The binder in this post covers a mostly helical surface on a winged helix-turn-helix transcriptional regulator from Pseudoclavibacter. The patch is rich in leucine and alanine, with prolines, serines and arginines scattered through it.

The target sequence is: MVVTPTPDFAWPGAASAAPLDAASANALAHGLQVLADPTRLRILSLVAANPDRPTTVTELVAALGCAQSTASHHLRVLVDGGYLSYERSGTWGLYRLEAPRLLETSASIRPR

The starting design, a 67-residue minibinder, is: SKEEEEELFAEVAQSASDKIKVYIKSLRDAESSGDEDEAEYYSYEAWQSIKSFLRAILENYRSNKER

Predicted complex (target, then binder):
């Protein structure tokens, strides 16, 4: 992949970062679409607060005050986006933060 | 206090979600239209806020994991 030079116009705050190429911008947009929901952001924060153990759907339902089907939908979207991992242990669905994925998204956010 | 903290965070999460949507639009507008200067001006405050929000989640995660 050929990286073009920084254009004459510098984005506000861009002195510290190179512009995104088209493939990277598209990948970032897809990842951000997973995060563009206040409930999913709250789920991430709740899961991140307890890194020592996985989080269950029941715990999230209690914290969020939503229907279980709603929480399960958002969890599926987050897992499919790579922001959470899922593991089944008996009858329990267990969720953990994929911190490297979230860090990657945060690092990719930059001025254009 | 705990209930107040959760209500405040819900408001912050809503604000962050709204800014993410603005930033996605700026990414798409720059790709489709080529009007990079205009899209950049409207999105730059949004990207800083989004980055701060995600970093706050990650810092909280790291701090709790190391205890």
């Amino acid at each position: 992949m050929v990286v073009t030079p920084t254009p004459d116009f510098a984005w506000p705050g861009a002195a510290s970062a190179a512009p995104l190429d088209a493939a990277s911008a598209n990948a970032l947009a897809h990842g951000l679409q997973v995060l563009a929901d206040p409930t999913r952001l709250r789920i991430l924060s709740l899961v991140a607060a307890n890194p020592d153990r996985p989080t269950t759907v029941t715990e999230l339902v209690a914290a969020l005050g939503c229907a279980q089907s709603t929480a399960s939908h958002h969890l599926r979207v987050l897992v499919d986006g790579g922001y959470l991992s899922y593991e089944r242990s008996g009858t329990w669905g267990l969720y953990r933060l994929e911190a490297p994925r979230l860090l990657e998204t945060s690092a990719s956010i930059r001025p254009r | 206090s705990k209930e107040e903290e959760e209500e405040l965070f819900a408001e912050v999460a809503q604000s962050a979600s709204d800014k993410i949507k603005v930033y996605i639009k700026s990414l798409r507008d720059a790709e489709s239209s080529g009007d990079e200067d205009e899209a950049e001006y409207y999105s730059y405050e949004a990207w800083q806020s989004i980055k701060s929000f995600l970093r706050a989640i990650l810092e909280n995660y790291r701090s709790n994991k190391e205890r």

Every structure and outcome here is a prediction, with no laboratory measurement of affinity behind it.

The binder's first helix lies along the target from L28 to S45, while its second reaches from target P51 across to I109. Each step makes two changes to the binder and is compared with the reference, the best design so far.

We begin with D to K at position 37 and E to A at position 40, both on the second helix and neither in steady contact with the target. Predicted binding is weaker. The new residues make no steady contact either, but binder Y23 and K51 lose hydrogen bonds to the backbone of target R110 and I109. Removing negative charge near the target's arginine-bearing tail may be unfavorable.

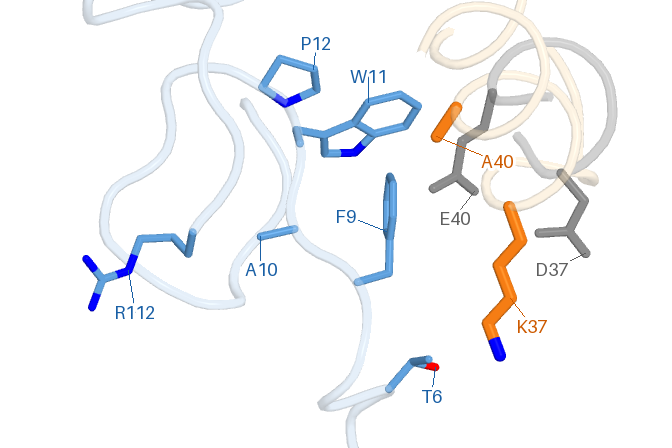
E to A at position 40 and D to K at position 37 near target W11 and R112, with old side chains gray, new ones orange and target residues blue. Only one of the repeated predictions is pictured each time, with dashes for its possible hydrogen bonds; a bond that most other predictions lack is treated as absent in the text.

Next come A to L at position 16, which grazes target L41, and E to Y at position 40, which has no steady partner. The modelled interaction gets weaker. The leucine packs against L41 and the tyrosine against target R112, yet binder L54 leaves target L35. Added bulk may disturb the fit elsewhere.

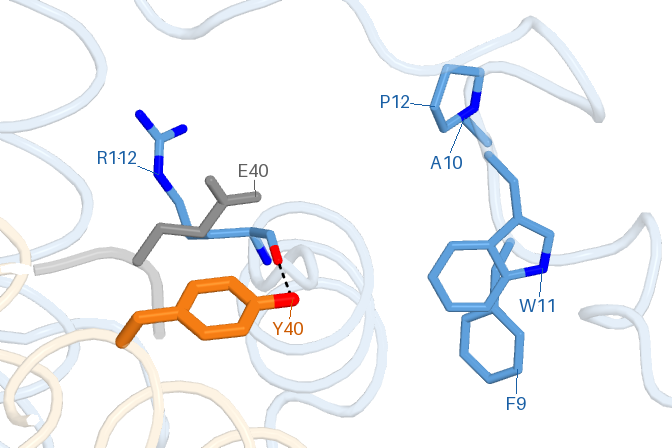
E to Y at position 40, with target W11, P12 and R112.

Step three pairs I to V at position 57 with Y to A at position 61. The isoleucine rests on target S45 and L102, and the tyrosine on A48, P51, L97 and A99. By the model, this design is far less likely to bind, and no reliable bound arrangement emerges. Trimming both side chains probably strips too much packing from this end of the helix.

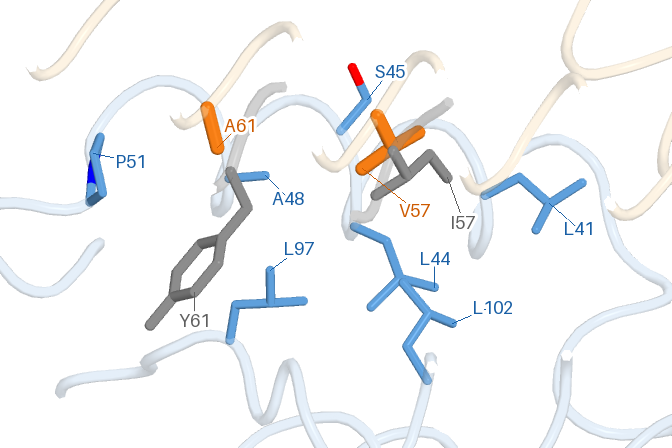
I to V at position 57 and Y to A at position 61, among target S45, A48, P51, L97 and L102.

K to M at position 21, which lies against target A36, comes with D to I at position 37, which has no lasting contact. Predicted binding is much weaker. Methionine keeps the A36 contact, isoleucine finds none, and binder Y23 loses its hydrogen bond to target R110. These contacts do little to explain so large a drop.

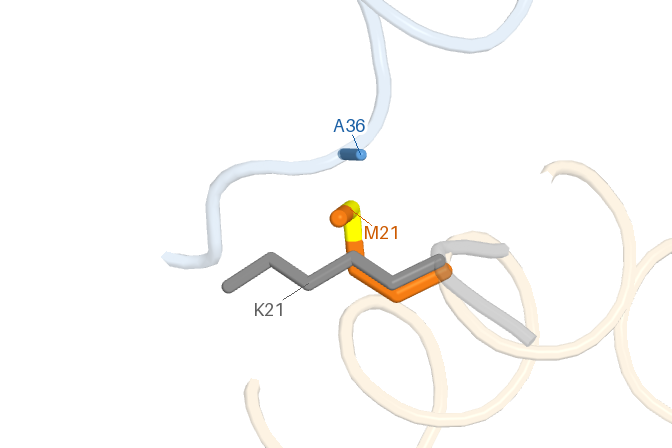
K to M at position 21, beside target A36.

The fifth step makes A to K at position 13 and R to E at position 55. The alanine sits against target P38, while the arginine only brushes target S106. The variant is predicted to bind far worse and cannot be placed with confidence. A long, positive lysine may fit poorly so near target R42, though the charge reversal at 55 could also contribute.

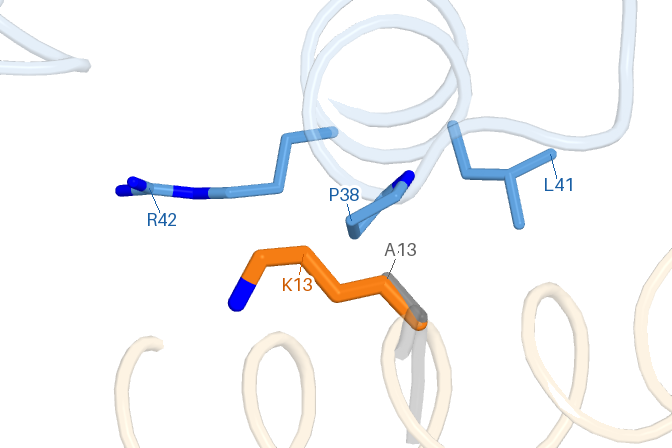
A to K at position 13, with target P38, L41 and R42.

R to L at position 55 and Y to I at position 61 revisit the arginine skimming target S106 and the ring set among A48, P51, L97 and A99. The modelled interaction gets much weaker, leaving no trustworthy complex to inspect. Isoleucine is hydrophobic, but it probably cannot cover the same ground as a flat ring; losing the arginine may matter too.

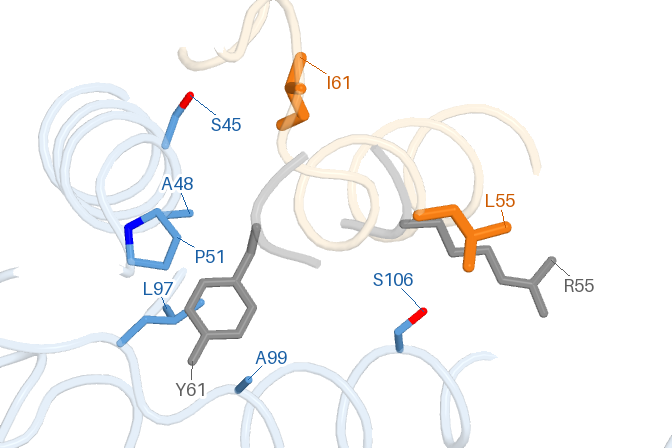
Y to I at position 61 and R to L at position 55, overlaid on the reference pose near target P51, L97, A99 and S106.

Step seven brings S to A at position 17 and E to D at position 40. The serine touches target D37 and P38 and hydrogen-bonds to the D37 backbone; the glutamate has no regular partner. Predicted binding is stronger, and this design becomes the reference. Alanine keeps the packing without the hydrogen bond, aspartate just reaches target R112, and binder A13 gains target R42. A small nonpolar group seems sufficient at 17, but either change could account for the gain.

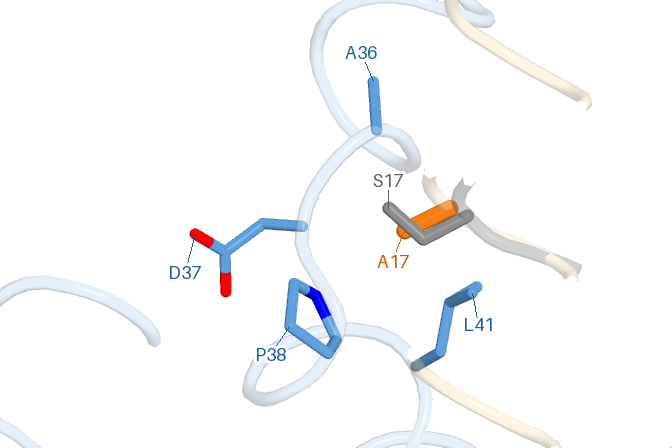
S to A at position 17, next to target A36, D37, P38 and L41.

On this new reference come E to F at position 31, which lacks a steady contact, and K to R at position 51, which hydrogen-bonds to the backbone of target S106 and I109. The design is predicted to bind worse. Phenylalanine settles on target L20, D21, A22 and A25, while arginine turns to bond with the backbone of target F9. Binder Y23 also leaves target L28, so the new contacts may not repay those given up.

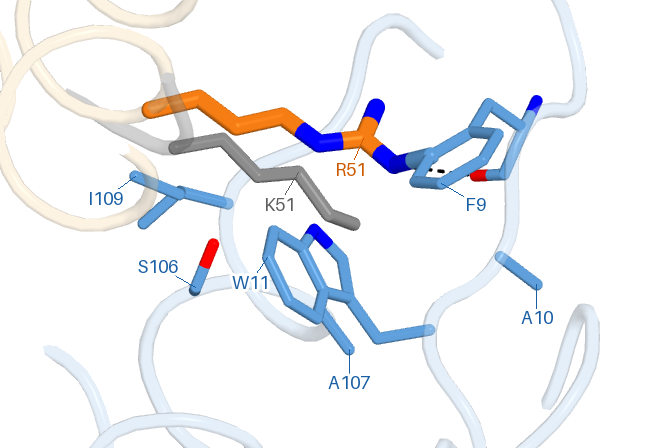
K to R at position 51, with target F9, S106 and I109.

Q to E at position 14 alters a residue resting on target P38, and I to V at position 57 one resting on S45 and L102. By the model, binding is less likely. Glutamate hardly reaches P38, and valine only skims target L44, A48 and L102. Even one missing carbon may loosen the packing, although the new charge is also a suspect.

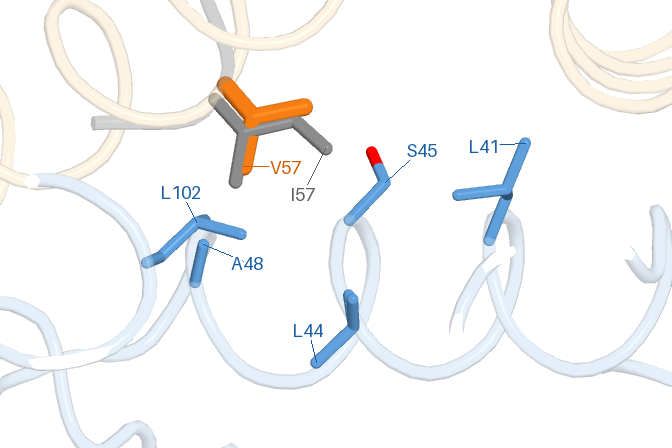
I to V at position 57, surrounded by target L44, S45, A48 and L102.

Step ten combines S to A at position 43, which has no stable contact, with I to A at position 57, the partner of target S45 and L102. Predicted binding is far weaker, with no dependable placement of the binder. As with valine, the likely problem is too little side chain at 57 to fill the space.

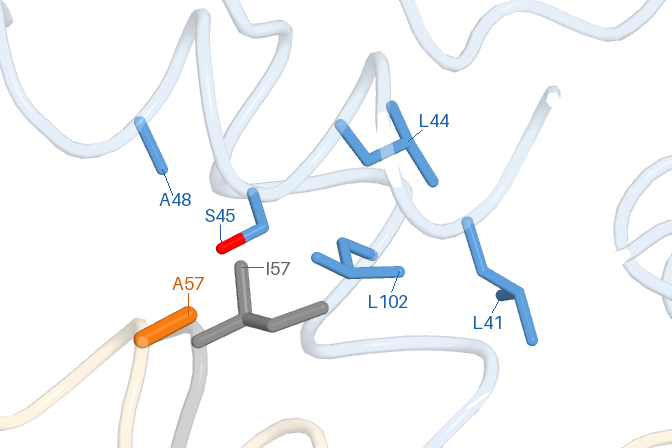
I to A at position 57, superimposed on the reference pose beside target S45, A48 and L102.

S to A at position 43 is then paired with I to A at position 50. The serine has no steady partner, and the isoleucine leans on target I109. The modelled interaction gets much stronger, and both changes join the reference. The binder shifts: its A43 packs against target A25, while its A50 lightly touches target L32 and L35. Binder E6, A13 and D40 pick up target L46, L41 and P19 respectively, though binder F9 and I20 shed some packing.

Less bulk at 50 may let the helices settle differently. Since the previous step shared the change at 43, the contrast shows how much it matters which isoleucine is shortened.

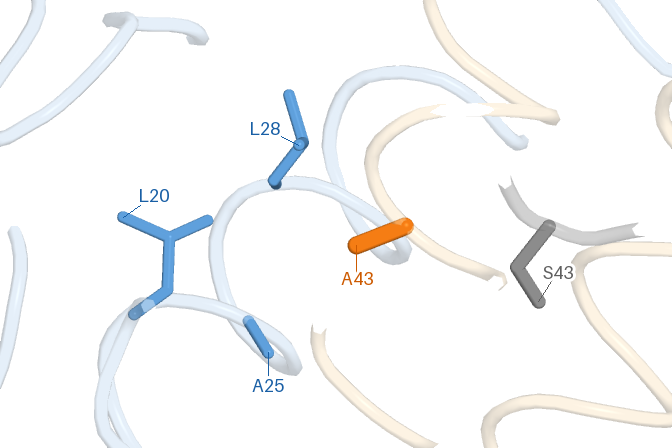
S to A at position 43 near target L20, A25 and L28, with the old binder overlaid on the new pose.

Now come A to D at position 13, which nestles against target L41 and R42, and Q to L at position 14, which touches target P38. This variant is predicted to bind much worse. Aspartate holds no steady contact, and leucine takes over L41 and R42. Together with the earlier lysine, this suggests that position 13 has little tolerance for a larger, charged group of either sign.

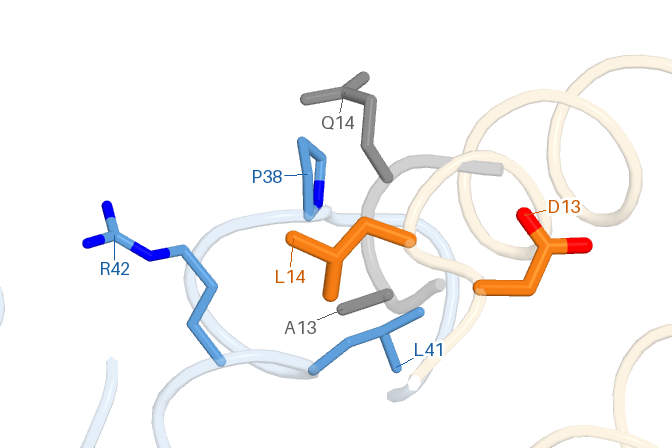
Q to L at position 14 and A to D at position 13, facing target P38, L41 and R42.

Near the binder's N-terminus, K to Y at position 2 replaces a hydrogen-bond partner of target N50, and E to L at position 6 a residue lying on target L46. Binding becomes far less likely, by the model. Tyrosine finds no lasting partner, leucine merely grazes target R42, and distant binder D40 loses target P19. The original polar residues may help set the angle of the whole binder.

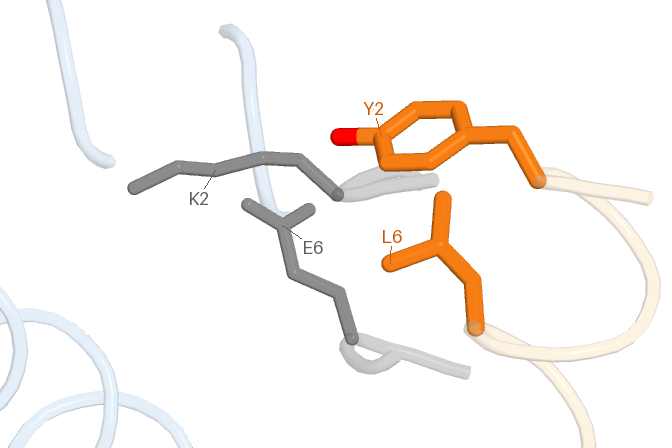
K to Y at position 2 and E to L at position 6, with the old binder overlaid on the new pose and no target residue near enough to draw.

Step fourteen makes L to I at position 27, which contacts target A25 and A29, and F to L at position 53, which contacts target L41. Predicted binding is weaker. The binder moves, leaving isoleucine on target A25 and L28 and leucine scarcely reaching L41. Both changes preserve hydrophobic character, so shape and reach are the likelier issue.

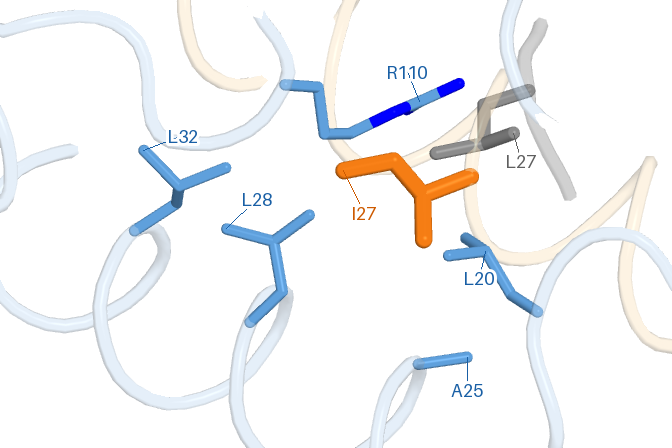
L to I at position 27 near target A25, L28 and L32, with the old binder superimposed on the new pose.

A to V at position 10, which sits on target R42, is joined by N to I at position 60, which brushes target A49. The modelled interaction gets far weaker. Valine stays on R42 and isoleucine packs against target A48 and A49, but binder N64 loses its hydrogen bond to the A49 backbone, and binder E6 and A13 lose packing. The branched side chains may wedge their neighbors away.

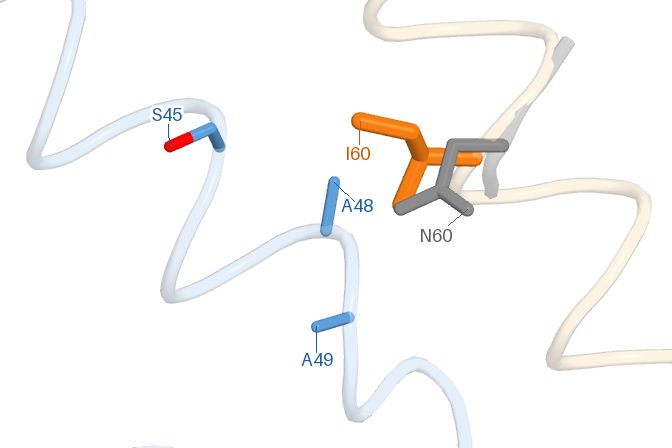
N to I at position 60, alongside target S45, A48 and A49.

The next changes are E to D at position 31 and D to E at position 40. The glutamate skims target A22, A25 and N26; the aspartate touches target P19, hydrogen-bonds to the L20 backbone and forms a salt bridge with R110. Predicted binding is essentially unchanged. Binder D31 grazes target A22 and N26, and binder E40 grazes target W11 and L20, so the aspartate's specific contacts appear dispensable.

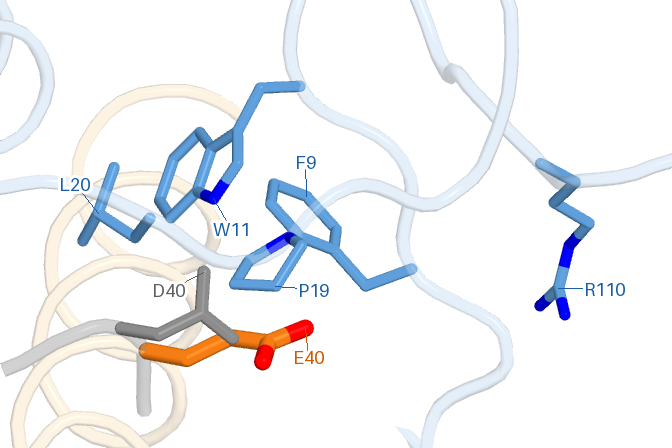
D to E at position 40, with target W11, P19, L20 and R110.

L to Q at position 58 comes with Y to F at position 61. The leucine lies across target A99, L102 and L103, beside the tyrosine's site at target A48, P51, L97 and A99. The result is predicted to bind far worse. Phenylalanine keeps the ring's partners, whereas glutamine retains only L103, and binder I57 loses L102. A polar amide on this greasy patch is the likelier cause, though the missing hydroxyl cannot be excluded.

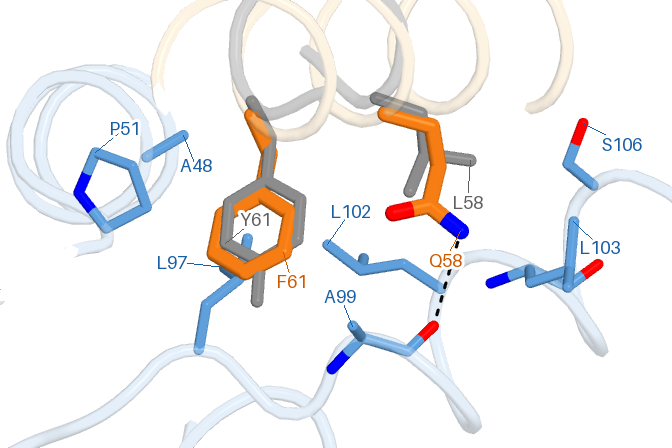
Y to F at position 61 and L to Q at position 58, against target P51, L97, A99, L102 and L103.

Step eighteen makes A to I at position 10, against target R42, and A to K at position 39, which has no steady contact. By the model, the design is much less likely to bind. Isoleucine still touches R42 and lysine finds no partner, but the binder shifts: its E6 trades target L46 for a salt bridge with R42, and its A13 leaves target L41. As with valine, extra bulk at 10 may displace the helix.

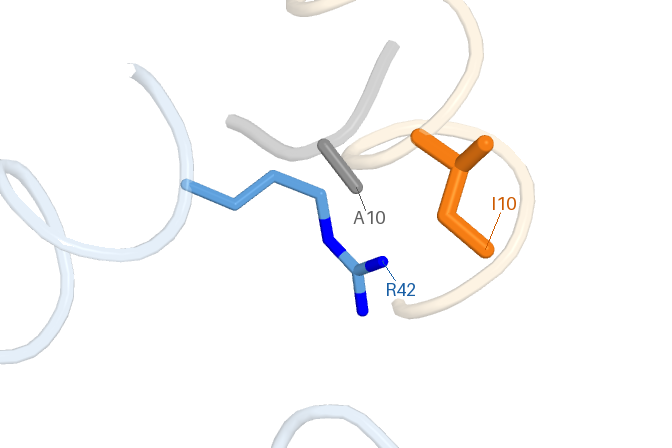
A to I at position 10, next to target R42.

The best design overall comes from step eleven and is predicted to bind far better than the start, with a confidently modelled interface. It carries S to A at position 17, E to D at position 40, S to A at position 43 and I to A at position 50.

Its sequence is: SKEEEEELFAEVAQSAADKIKVYIKSLRDAESSGDEDEADYYAYEAWQSAKSFLRAILENYRSNKER

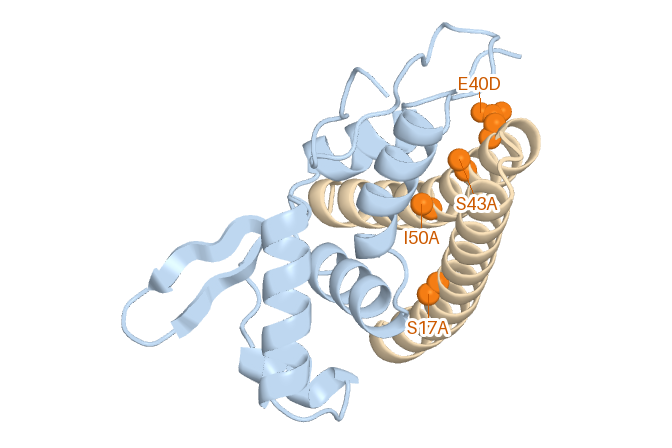
The whole final complex, with the target pale blue, the binder pale orange and the side chains that differ from the start as orange spheres.

So what does this target want? Because changes come in pairs, single-position lessons remain inferences. On the binder's second helix, the predictions favor substantial hydrophobic side chains: F53 on target L41, then L54, I57 and L58 around target L102, and the Y61 ring among target A48, P51, L97 and A99. Binder W47 and N64 flank this strip with hydrogen bonds to the target's backbone.

Where the first helix crosses target D37 to R42, the predictions favor small residues, with alanine at binder positions 10, 13 and 17. Further along, binder I20, I24 and L27 supply nonpolar packing. Alanines at 43 and 50 are favored together, as are keeping binder K2 and E6 and having an acidic residue at 40.

The changes to avoid, by the model, are shrinking 53, 57 or 61, making 58 polar, adding bulk at 10 and putting charge at 13. Extra hydrophobic contacts around the rim bring no predicted gain in the pairs tried; the predictions favor large side chains where the target has room and small ones where the helices pass close.